# Tuning a minibinder against a Streptomyces cysteine hydrolase

The target is a cysteine hydrolase from an unclassified Streptomyces.

Target sequence: MTHPVEALIVVDVQSAFVVGDGAVPEADRLVERTTDLIARARTGGALVVHLQNDGQPGADDEPHTPGWELHHPVEPGPTEVVIRKPRDDGFDGTTLGGVLAGVETLAVCGVMSEMCVQATARTALARGYRVVLPYDAHATQNVPAAPGISEEIPAATVSRVAAWALGSDADTTTHSADVTFTAPGRA

Starting binder: EELTEEQIEELFLKYVEENNIDVLKFENGEPEPEYQFKNGKVNVLFVDKDLKRHAVLFYPDKTHKELK

The two are predicted to dock like this:
């Protein structure tokens, strides 16, 4: 029996990464699964946190450009918040730890599996949260071939390894449809 | 005219004082209010010591609305 999730962390689901030529290969699936997770988190009274990455000048996710905008509509309120972040780890230099006060179990979804998603999940584990990383609700880019190092690595393989690398303490094999939600900080 | 960061901090502190809200704070500086600036308005999200979550929207004229 998995614990109900008290907070959903939606990592960097921004137009640059899910729409158009720069989108991750699995963008359609990712958007569908994160839409469902967000809706069910809201209904269940869980905290919904949208992390928004501030890219460098000239990056596809440079602040205040079309690519930087969150893809999902945000419903502002006491249990739904946007947190801008300057680094991969969503906890680093942000208010995320404070926003999660009283949370024991959280889920992480979004992009990129091996970067911001993994960094955030790993810090959550180190801070003692129960972490659910639904296997179908994170995605990434293909890793380009590098001469003398590797051929191109498919995005799905990268996502699998990123989740696997979190170790046995994280739930990385639950399907997003099987995640259940509850309000934070209540028995 | 848009509120400055200093003006928002002042409004937030006044709000919590006037409403007798004990904002949750750890010795390491966490948690602290999250400020979301958009279209000249600022949504301030914070947690109190009873773990109740608050969201207060401040307008450029320094009025506010509590979000539900």
């Amino acid at each position: 029996m998995t614990h109900p999730v008290e907070a959903l962390i939606v990592v960097d689901v921004q137009s640059a990464f899910v729409v158009g030529d720069g989108a991750v290969p699995e963008a359609d699936r990712l958007v569908e699964r994160t839409t469902d997770l967000i809706a069910r988190a809201r209904t269940g009274g869980a905290l919904v946190v949208h992390l928004q990455n501030d890219g460098q000048p000239g990056a596809d996710d440079e602040p205040h450009t079309p690519g930087w905008e969150l893809h999902h509509p945000v419903e502002p309120g006491p249990t739904e918040v946007v947190i801008r972040k300057p680094r991969d780890d969503g906890f680093d230099g942000t208010t995320l730890g404070g926003v999660l006060a009283g949370v024991e179990t959280l889920a992480v979804c979004g992009v990129m599996s091996e970067m911001c998603v993994q960094a955030t999940a790993r810090t959550a584990l180190a801070r003692g949260y129960r972490v659910v990383l639904p296997y179908d609700a994170h995605a990434t880019q293909n890793v380009p071939a590098a001469p003398g190092i590797s051929e191109e690595i498919p995005a799905a393989t990268v996502s699998r390894v990123a989740a696997w690398a979190l170790g046995s303490d994280a739930d990385t094999t639950t399907h997003s449809a099987d995640v259940t939600f509850t309000a934070p900080g209540r028995a | 005219e848009e509120l400055t960061e200093e003006q928002i901090e002042e409004l937030f502190l006044k709000y919590v004082e006037e409403n007798n809200i004990d904002v949750l704070k750890f010795e390491n500086g966490e948690p602290e209010p999250e400020y979301q600036f958009k279209n000249g308005k600022v949504n301030v999200l914070f947690v109190d010591k009873d773990l109740k979550r608050h969201a207060v929207l401040f307008y450029p004229d320094k009025t506010h609305k509590e979000l539900k």

Every structure and binding effect here is a computer prediction, not a measurement.

## Trial 1: L45->F

Binder L45, on the second strand, rests against target P78 and V81. Relative to the starting design, L45->F makes the predicted interaction much stronger, and the variant becomes the current lead.

Phenylalanine keeps both contacts and reaches target V99, while binder F26 picks up target G98. The larger ring probably fills this hydrophobic patch better than leucine does.

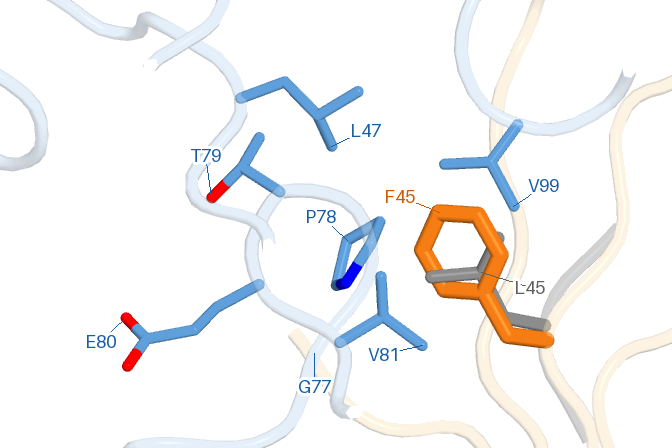
L45->F near target P78, V81 and V99, with the old side chain gray, the new one orange and target residues blue. Dashes in these pictures mark polar contacts in a single prediction; a bond that most other predictions lack is treated as absent in the text.

## Trial 2: E34->D, N43->T, L51->G

In the binder, first-strand E34 touches target V81 and I83 and hydrogen-bonds to T95. Second-strand N43 grazes target P76, and third-strand L51 leans on target A101. With these mutations, the binder is expected to bind less strongly than the current lead.

D34 keeps the hydrogen bond but loses target V81, T43 settles against target P76, and G51 loses contact. Binder F45 also trades target P78 and V99 for P76. Thinner hydrophobic packing may be the cost, and the mutations are dropped.

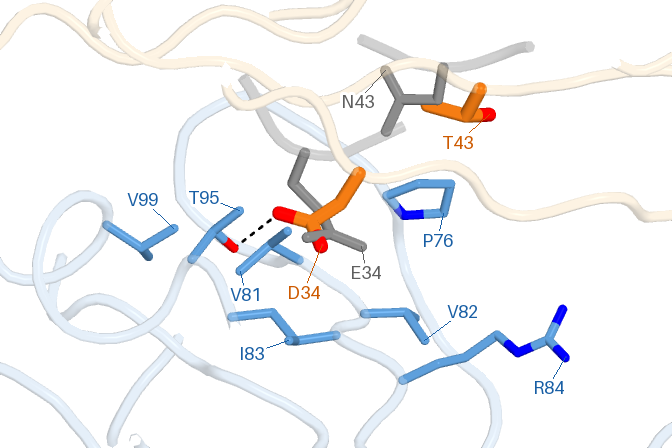
E34->D and N43->T near target P76, V81, I83 and T95.

## Trial 3: L51->G

This time binder L51, which contacts target A101, changes alone. The L51->G variant is predicted to engage the target much less strongly than the current lead does.

Glycine only brushes target A187. In this sequence context, the lost leucine contact or glycine's extra flexibility in a strand may be responsible.

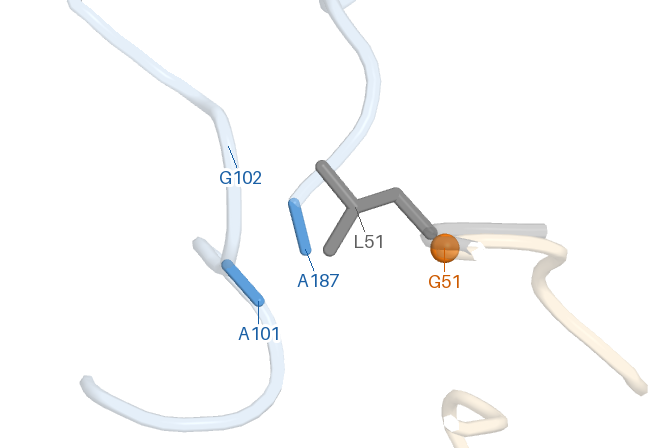
L51->G near target A101, G102 and A187.

## Trial 4: E34->D, L51->G, H54->Y

Binder E34 meets target V81, I83 and T95, L51 meets target A101, and third-strand H54 skims target P78. Compared with the current lead, the three mutations make the modelled interaction much weaker.

D34 retains only glancing contacts, G51 has no lasting partner, and Y54 does no more than histidine did. The tyrosine seems to offer nothing to offset the losses.

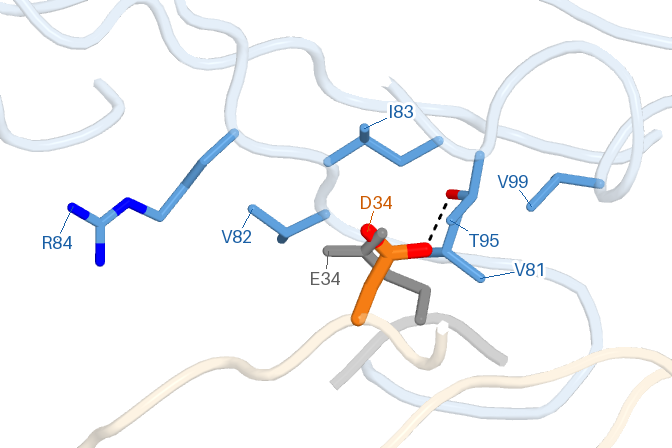
E34->D near target V81, I83 and T95.

## Trial 5: E34->D, Q36->L, L51->G

The same mutations at binder E34 and L51 now accompany one at Q36, a first-strand residue lying against target V82. Edited this way, the binder is predicted to bind far less strongly than the current lead.

The binder shifts on the target. L36 still meets target V82 and D34 keeps its hydrogen bond, but D34 loses target I83 and G51 loses target A101. The shift makes individual effects hard to separate.

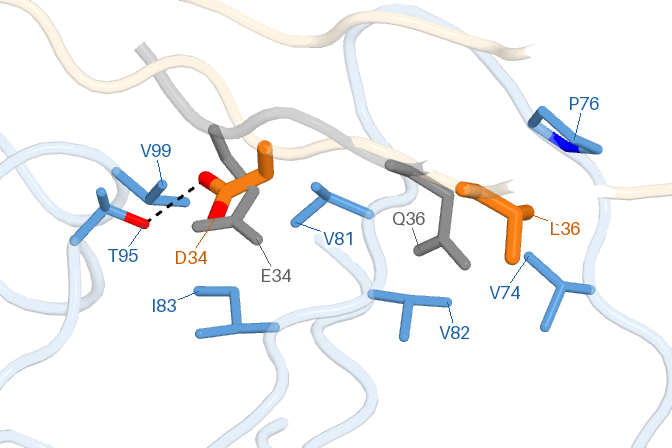
E34->D and Q36->L near target V81, V82 and T95.

## Trial 6: P31->H, E34->Q, F45->L

Binder P31, in a loop, touches target T95. E34 spans target V81, I83 and T95, and F45 covers target P78, V81 and V99. In the prediction, this variant engages the target much more weakly than the current lead.

H31 loses contact, Q34 keeps the hydrogen bond but gives up target I83, and L45 holds only target P78. Binder Q36 also leaves target V82. The hydrogen bond apparently cannot make up for the packing lost around it.

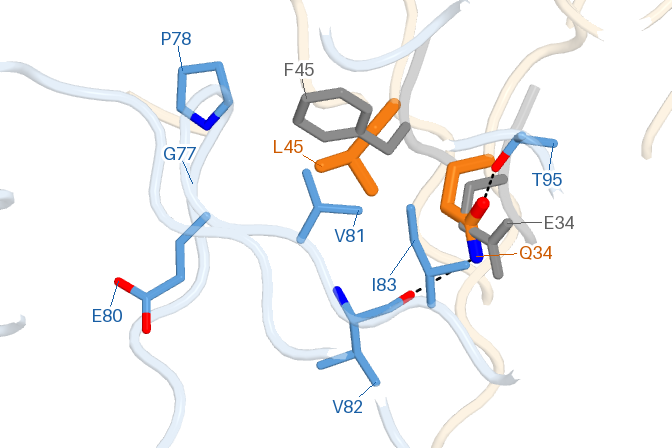
E34->Q and F45->L near target P78, V81, I83 and T95.

## Trial 7: E32->R, Q36->P, F45->E

Binder loop residue E32 grazes target T95, Q36 touches target V82, and F45 occupies the hydrophobic patch around target V81. Against the current lead, these mutations make the computed interaction far weaker.

The variant cannot be placed reliably, so its contacts are unknown. Proline may disrupt the strand, and a charged glutamate is likely a poor match for a nonpolar patch.

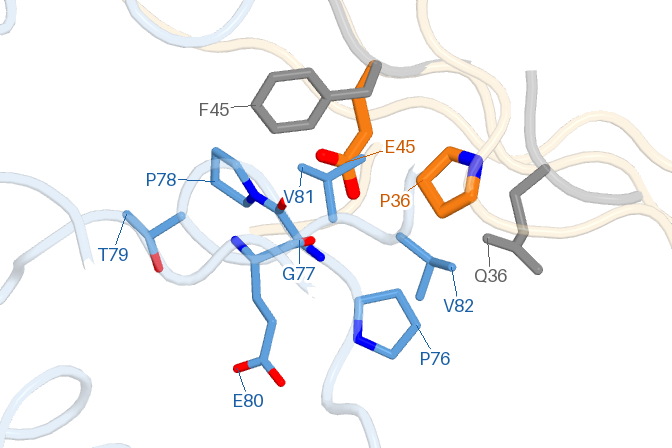
F45->E and Q36->P, laid onto the earlier design's pose, near target P78, V81 and V82.

## Trial 8: R53->N

Binder R53, on the third strand, lies against target L47, P78 and P184 and hydrogen-bonds to the backbone of target V99 and A101. With R53->N, the binder is expected to bind much less strongly than the current lead.

Asparagine touches only target P78, where it forms a backbone hydrogen bond. Reach is the likely issue: arginine's long stem provides packing while its tip donates hydrogen bonds farther away.

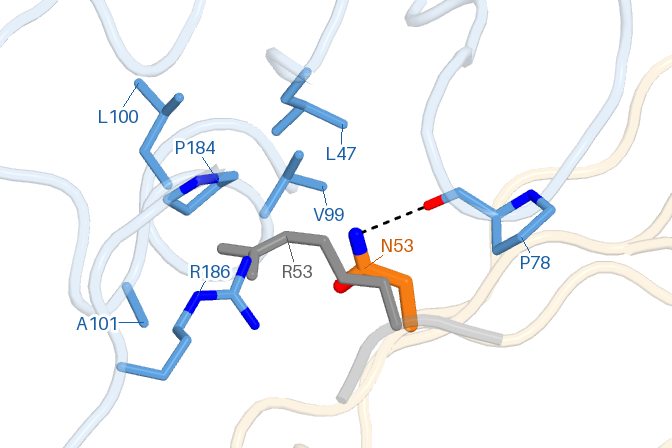
R53->N near target L47, P78, V99 and A101.

## Trial 9: F45->Y

This mutation adds a hydroxyl to binder F45, the ring against target P78, V81 and V99. The F45->Y variant is predicted to engage the target less strongly than the current lead.

Tyrosine keeps those contacts and adds a hydrogen bond to the backbone of target P78, so the contacts do not explain the decline. Stripping water from the hydroxyl may cost more than the bond returns.

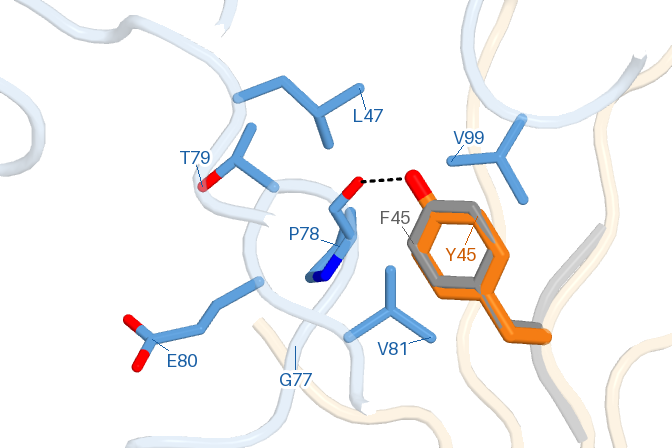
F45->Y near target P78, V81 and V99.

## Trial 10: E30->N, E34->A, A55->S

Binder loop residue E30 forms a salt bridge with target R127. E34 contacts target V81, I83 and T95, and third-strand A55 sits against target G77 and P78. Relative to the current lead, the mutations weaken the predicted interaction.

N30 loses the salt bridge, A34 loses the hydrogen bond and most of its packing, and S55 keeps alanine's partners. Shortening residue 34 is a plausible cause, though it is not isolated here.

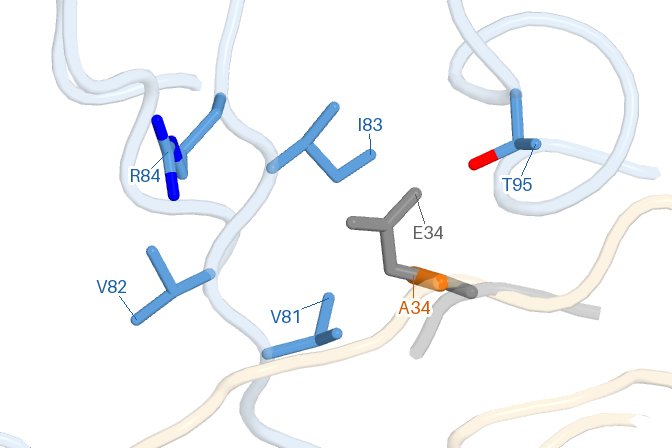
E34->A near target V81, I83 and T95.

## Trial 11: E30->K

This mutation reverses the charge of binder E30, the partner of target R127. With it, the binder is expected to bind about as strongly as the current lead, which stays in place.

K30 finds no stable partner on the target. The salt bridge therefore seems to contribute little, as is common for ion pairs exposed to water.

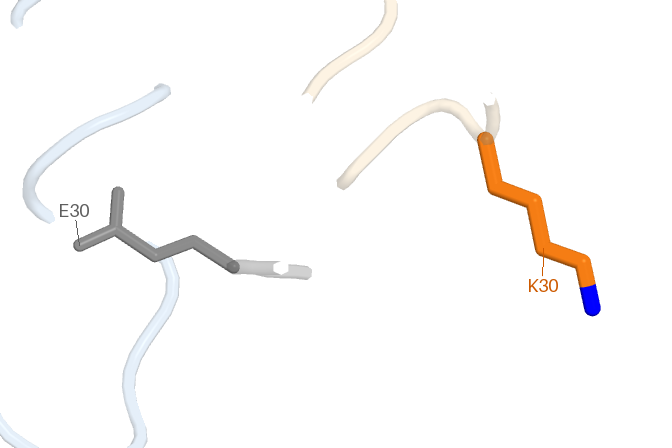
E30->K, with the old binder laid onto the new pose and no target residue close enough to draw.

## Trial 12: R53->M, A55->P, L67->F

Binder R53 bonds to the target backbone at V99 and A101, A55 meets target G77 and P78, and loop residue L67 meets target P76 and G77. This variant is modelled as engaging the target far less strongly than the current lead.

No dependable binding arrangement emerges. Methionine cannot make arginine's hydrogen bonds, proline may distort the third strand, and phenylalanine adds bulk. Any of these could contribute.

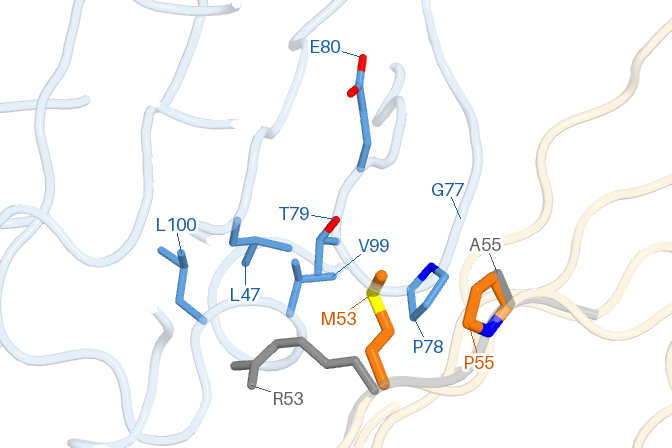
R53->M and A55->P, laid onto the earlier design's pose, near target G77, P78 and V99.

## Trial 13: E32->M, V47->A, L51->K

Binder E32 skims target T95, second-strand V47 skims target G98, V99 and A101, and L51 rests on target A101. Together, the mutations make the predicted interaction much weaker than the current lead's.

The binder moves. M32 meets target T95, and binder E5 gains a hydrogen bond to target H64 and a salt bridge with target R84. However, binder A47 and K51 are out of contact, E34 loses target V81, and F45 loses target P78. The new polar links seem a poor trade for that packing.

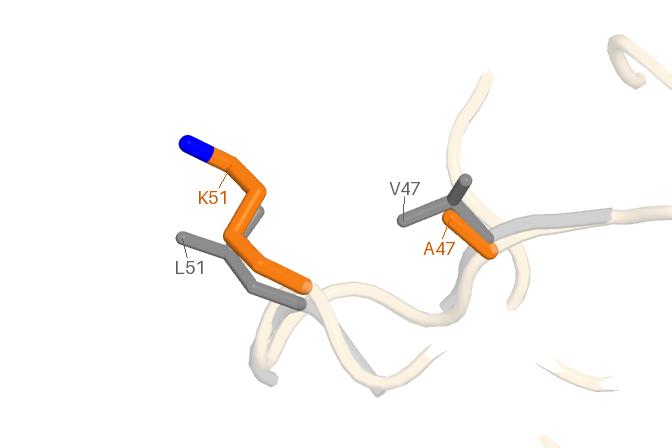
L51->K and V47->A, with the old binder laid onto the new pose and no target residue near enough to show.

## Trial 14: P33->A, E34->D, L51->G

Binder P33, in the loop before the first strand, brushes target T95. E34 touches target V81, I83 and T95, and L51 touches target A101. With these mutations, the binder is predicted to bind more strongly than the current lead, and all three are carried forward.

A33 and G51 make only light contact, while D34 keeps target I83 and the hydrogen bond to T95. Binder L24 gains target G98, F26 moves from there to target T94 and T95, and R53 loses target P184.

The other combinations containing E34->D and L51->G all fare poorly, so removing the proline may let the loop accommodate the shorter aspartate. That is tentative: trial 2 shows similar contacts with the opposite outcome, and P33->A is not tested alone.

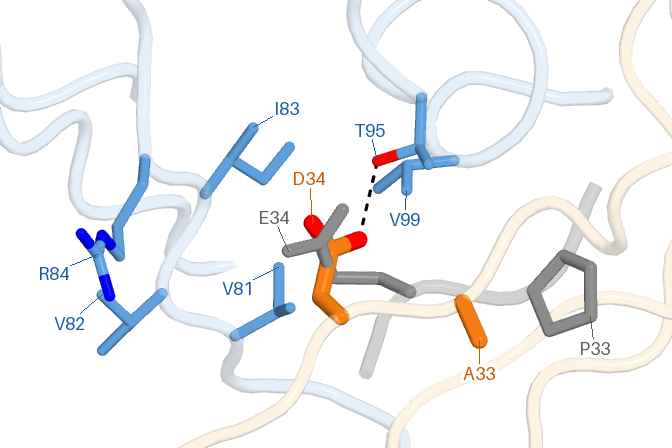
E34->D and P33->A near target V81, I83 and T95.

## Trial 15: F26->G, D34->Y, K52->E

Binder loop residue F26 now lies against target T94 and T95, D34 holds target I83 and T95, and third-strand K52 has no regular target partner. The variant is predicted to engage the target much less strongly than the new current lead.

Its position on the target is uncertain. Removing the loop's ring and putting a bulky one in place of aspartate could both spoil the fit around target T95.

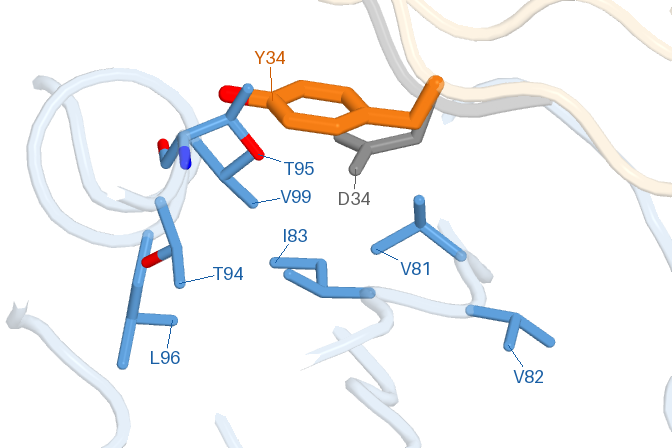
D34->Y, laid onto the earlier design's pose, near target I83, T94 and T95.

## Trial 16: D34->E, Q36->S, F45->Q

In the current lead, binder D34 contacts target I83 and T95, Q36 contacts target V82, and F45 contacts target V81. Relative to that design, the mutations make the computed interaction far weaker.

E34 regains target V81, and Q45 touches it too while hydrogen-bonding to the target backbone at G77 and E80. But S36 loses target V82, and binder N43 loses target P76. Added hydrogen bonds apparently do not replace the aromatic ring and the lost packing.

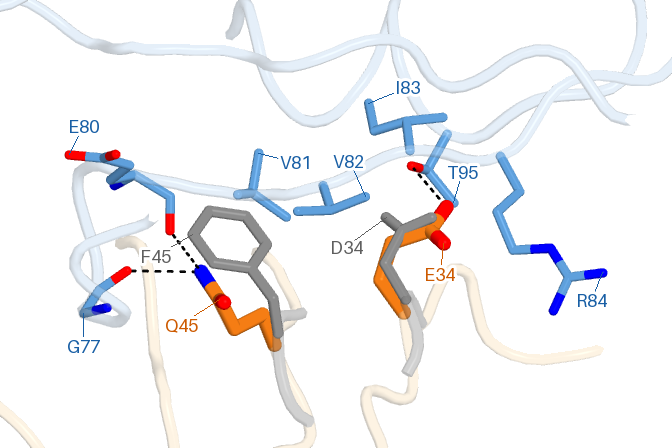
D34->E and F45->Q near target G77, E80, V81 and T95.

## Trial 17: E32->D, D34->M, F45->L

Binder E32 rests on target T95, D34 hydrogen-bonds to the same threonine, and F45 sits against target V81. So mutated, the binder is expected to bind much less strongly than the current lead.

The modelled complex is too uncertain to read contacts from. Losing both aspartate's hydrogen bond and phenylalanine's broad surface is a plausible explanation.

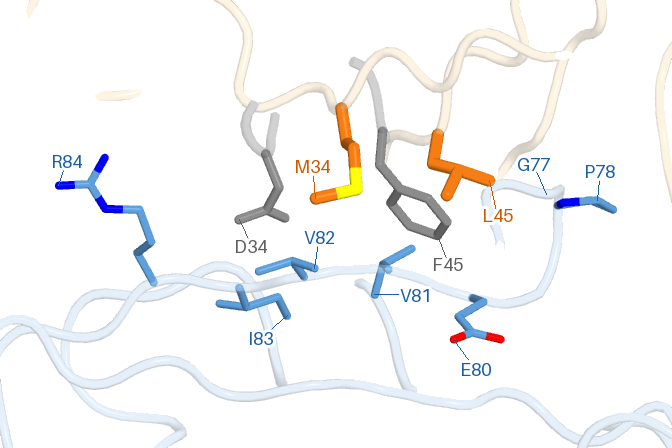
D34->M and F45->L, laid onto the earlier design's pose, near target P78, V81 and I83.

## The final design

The best design comes from trial 14 and carries P33->A, E34->D, L45->F and L51->G. It is predicted to bind much more strongly than the starting binder, and its interface is modelled with confidence.

Final sequence: EELTEEQIEELFLKYVEENNIDVLKFENGEPEADYQFKNGKVNVFFVDKDGKRHAVLFYPDKTHKELK

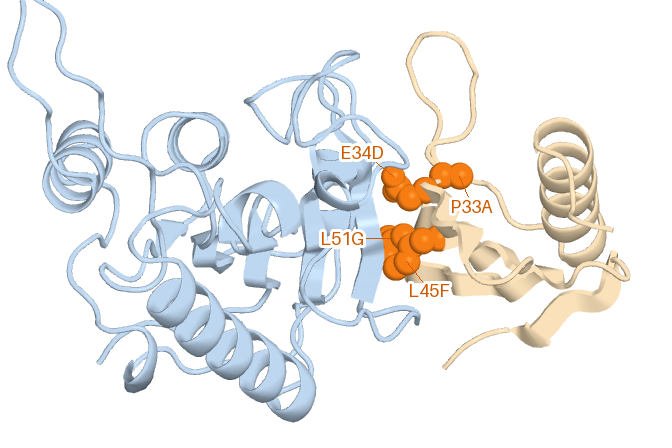
The whole final complex, with the target pale blue, the binder pale orange and side chains that differ from the start as orange spheres.

## What this target wants from a binder

The predictions favor a binder whose strands and loops cover two target stretches, P76 to I83 and T94 to A101. Single mutations give the clearest evidence at binder positions 45 and 53. Phenylalanine at 45, against target V81, outperforms both leucine and tyrosine. Arginine at 53, which reaches the target backbone at V99 and A101, does far better than the shorter asparagine.

Combined mutations suggest, less firmly, keeping an acidic residue at binder position 34 to hydrogen-bond with target T95. They also support F26 beside that threonine, Q36 against target V82, and the small A55 against target G77 and P78. The charge at binder position 30 seems to matter little.

The predictions argue against polar residues at 45 and against trading packing for extra polar contacts. Both variants that put proline in a strand fare badly, though each carries other mutations. Context also counts: glycine at binder position 51 is strongly disfavored alone, and appears in an improved design only alongside A33 and D34.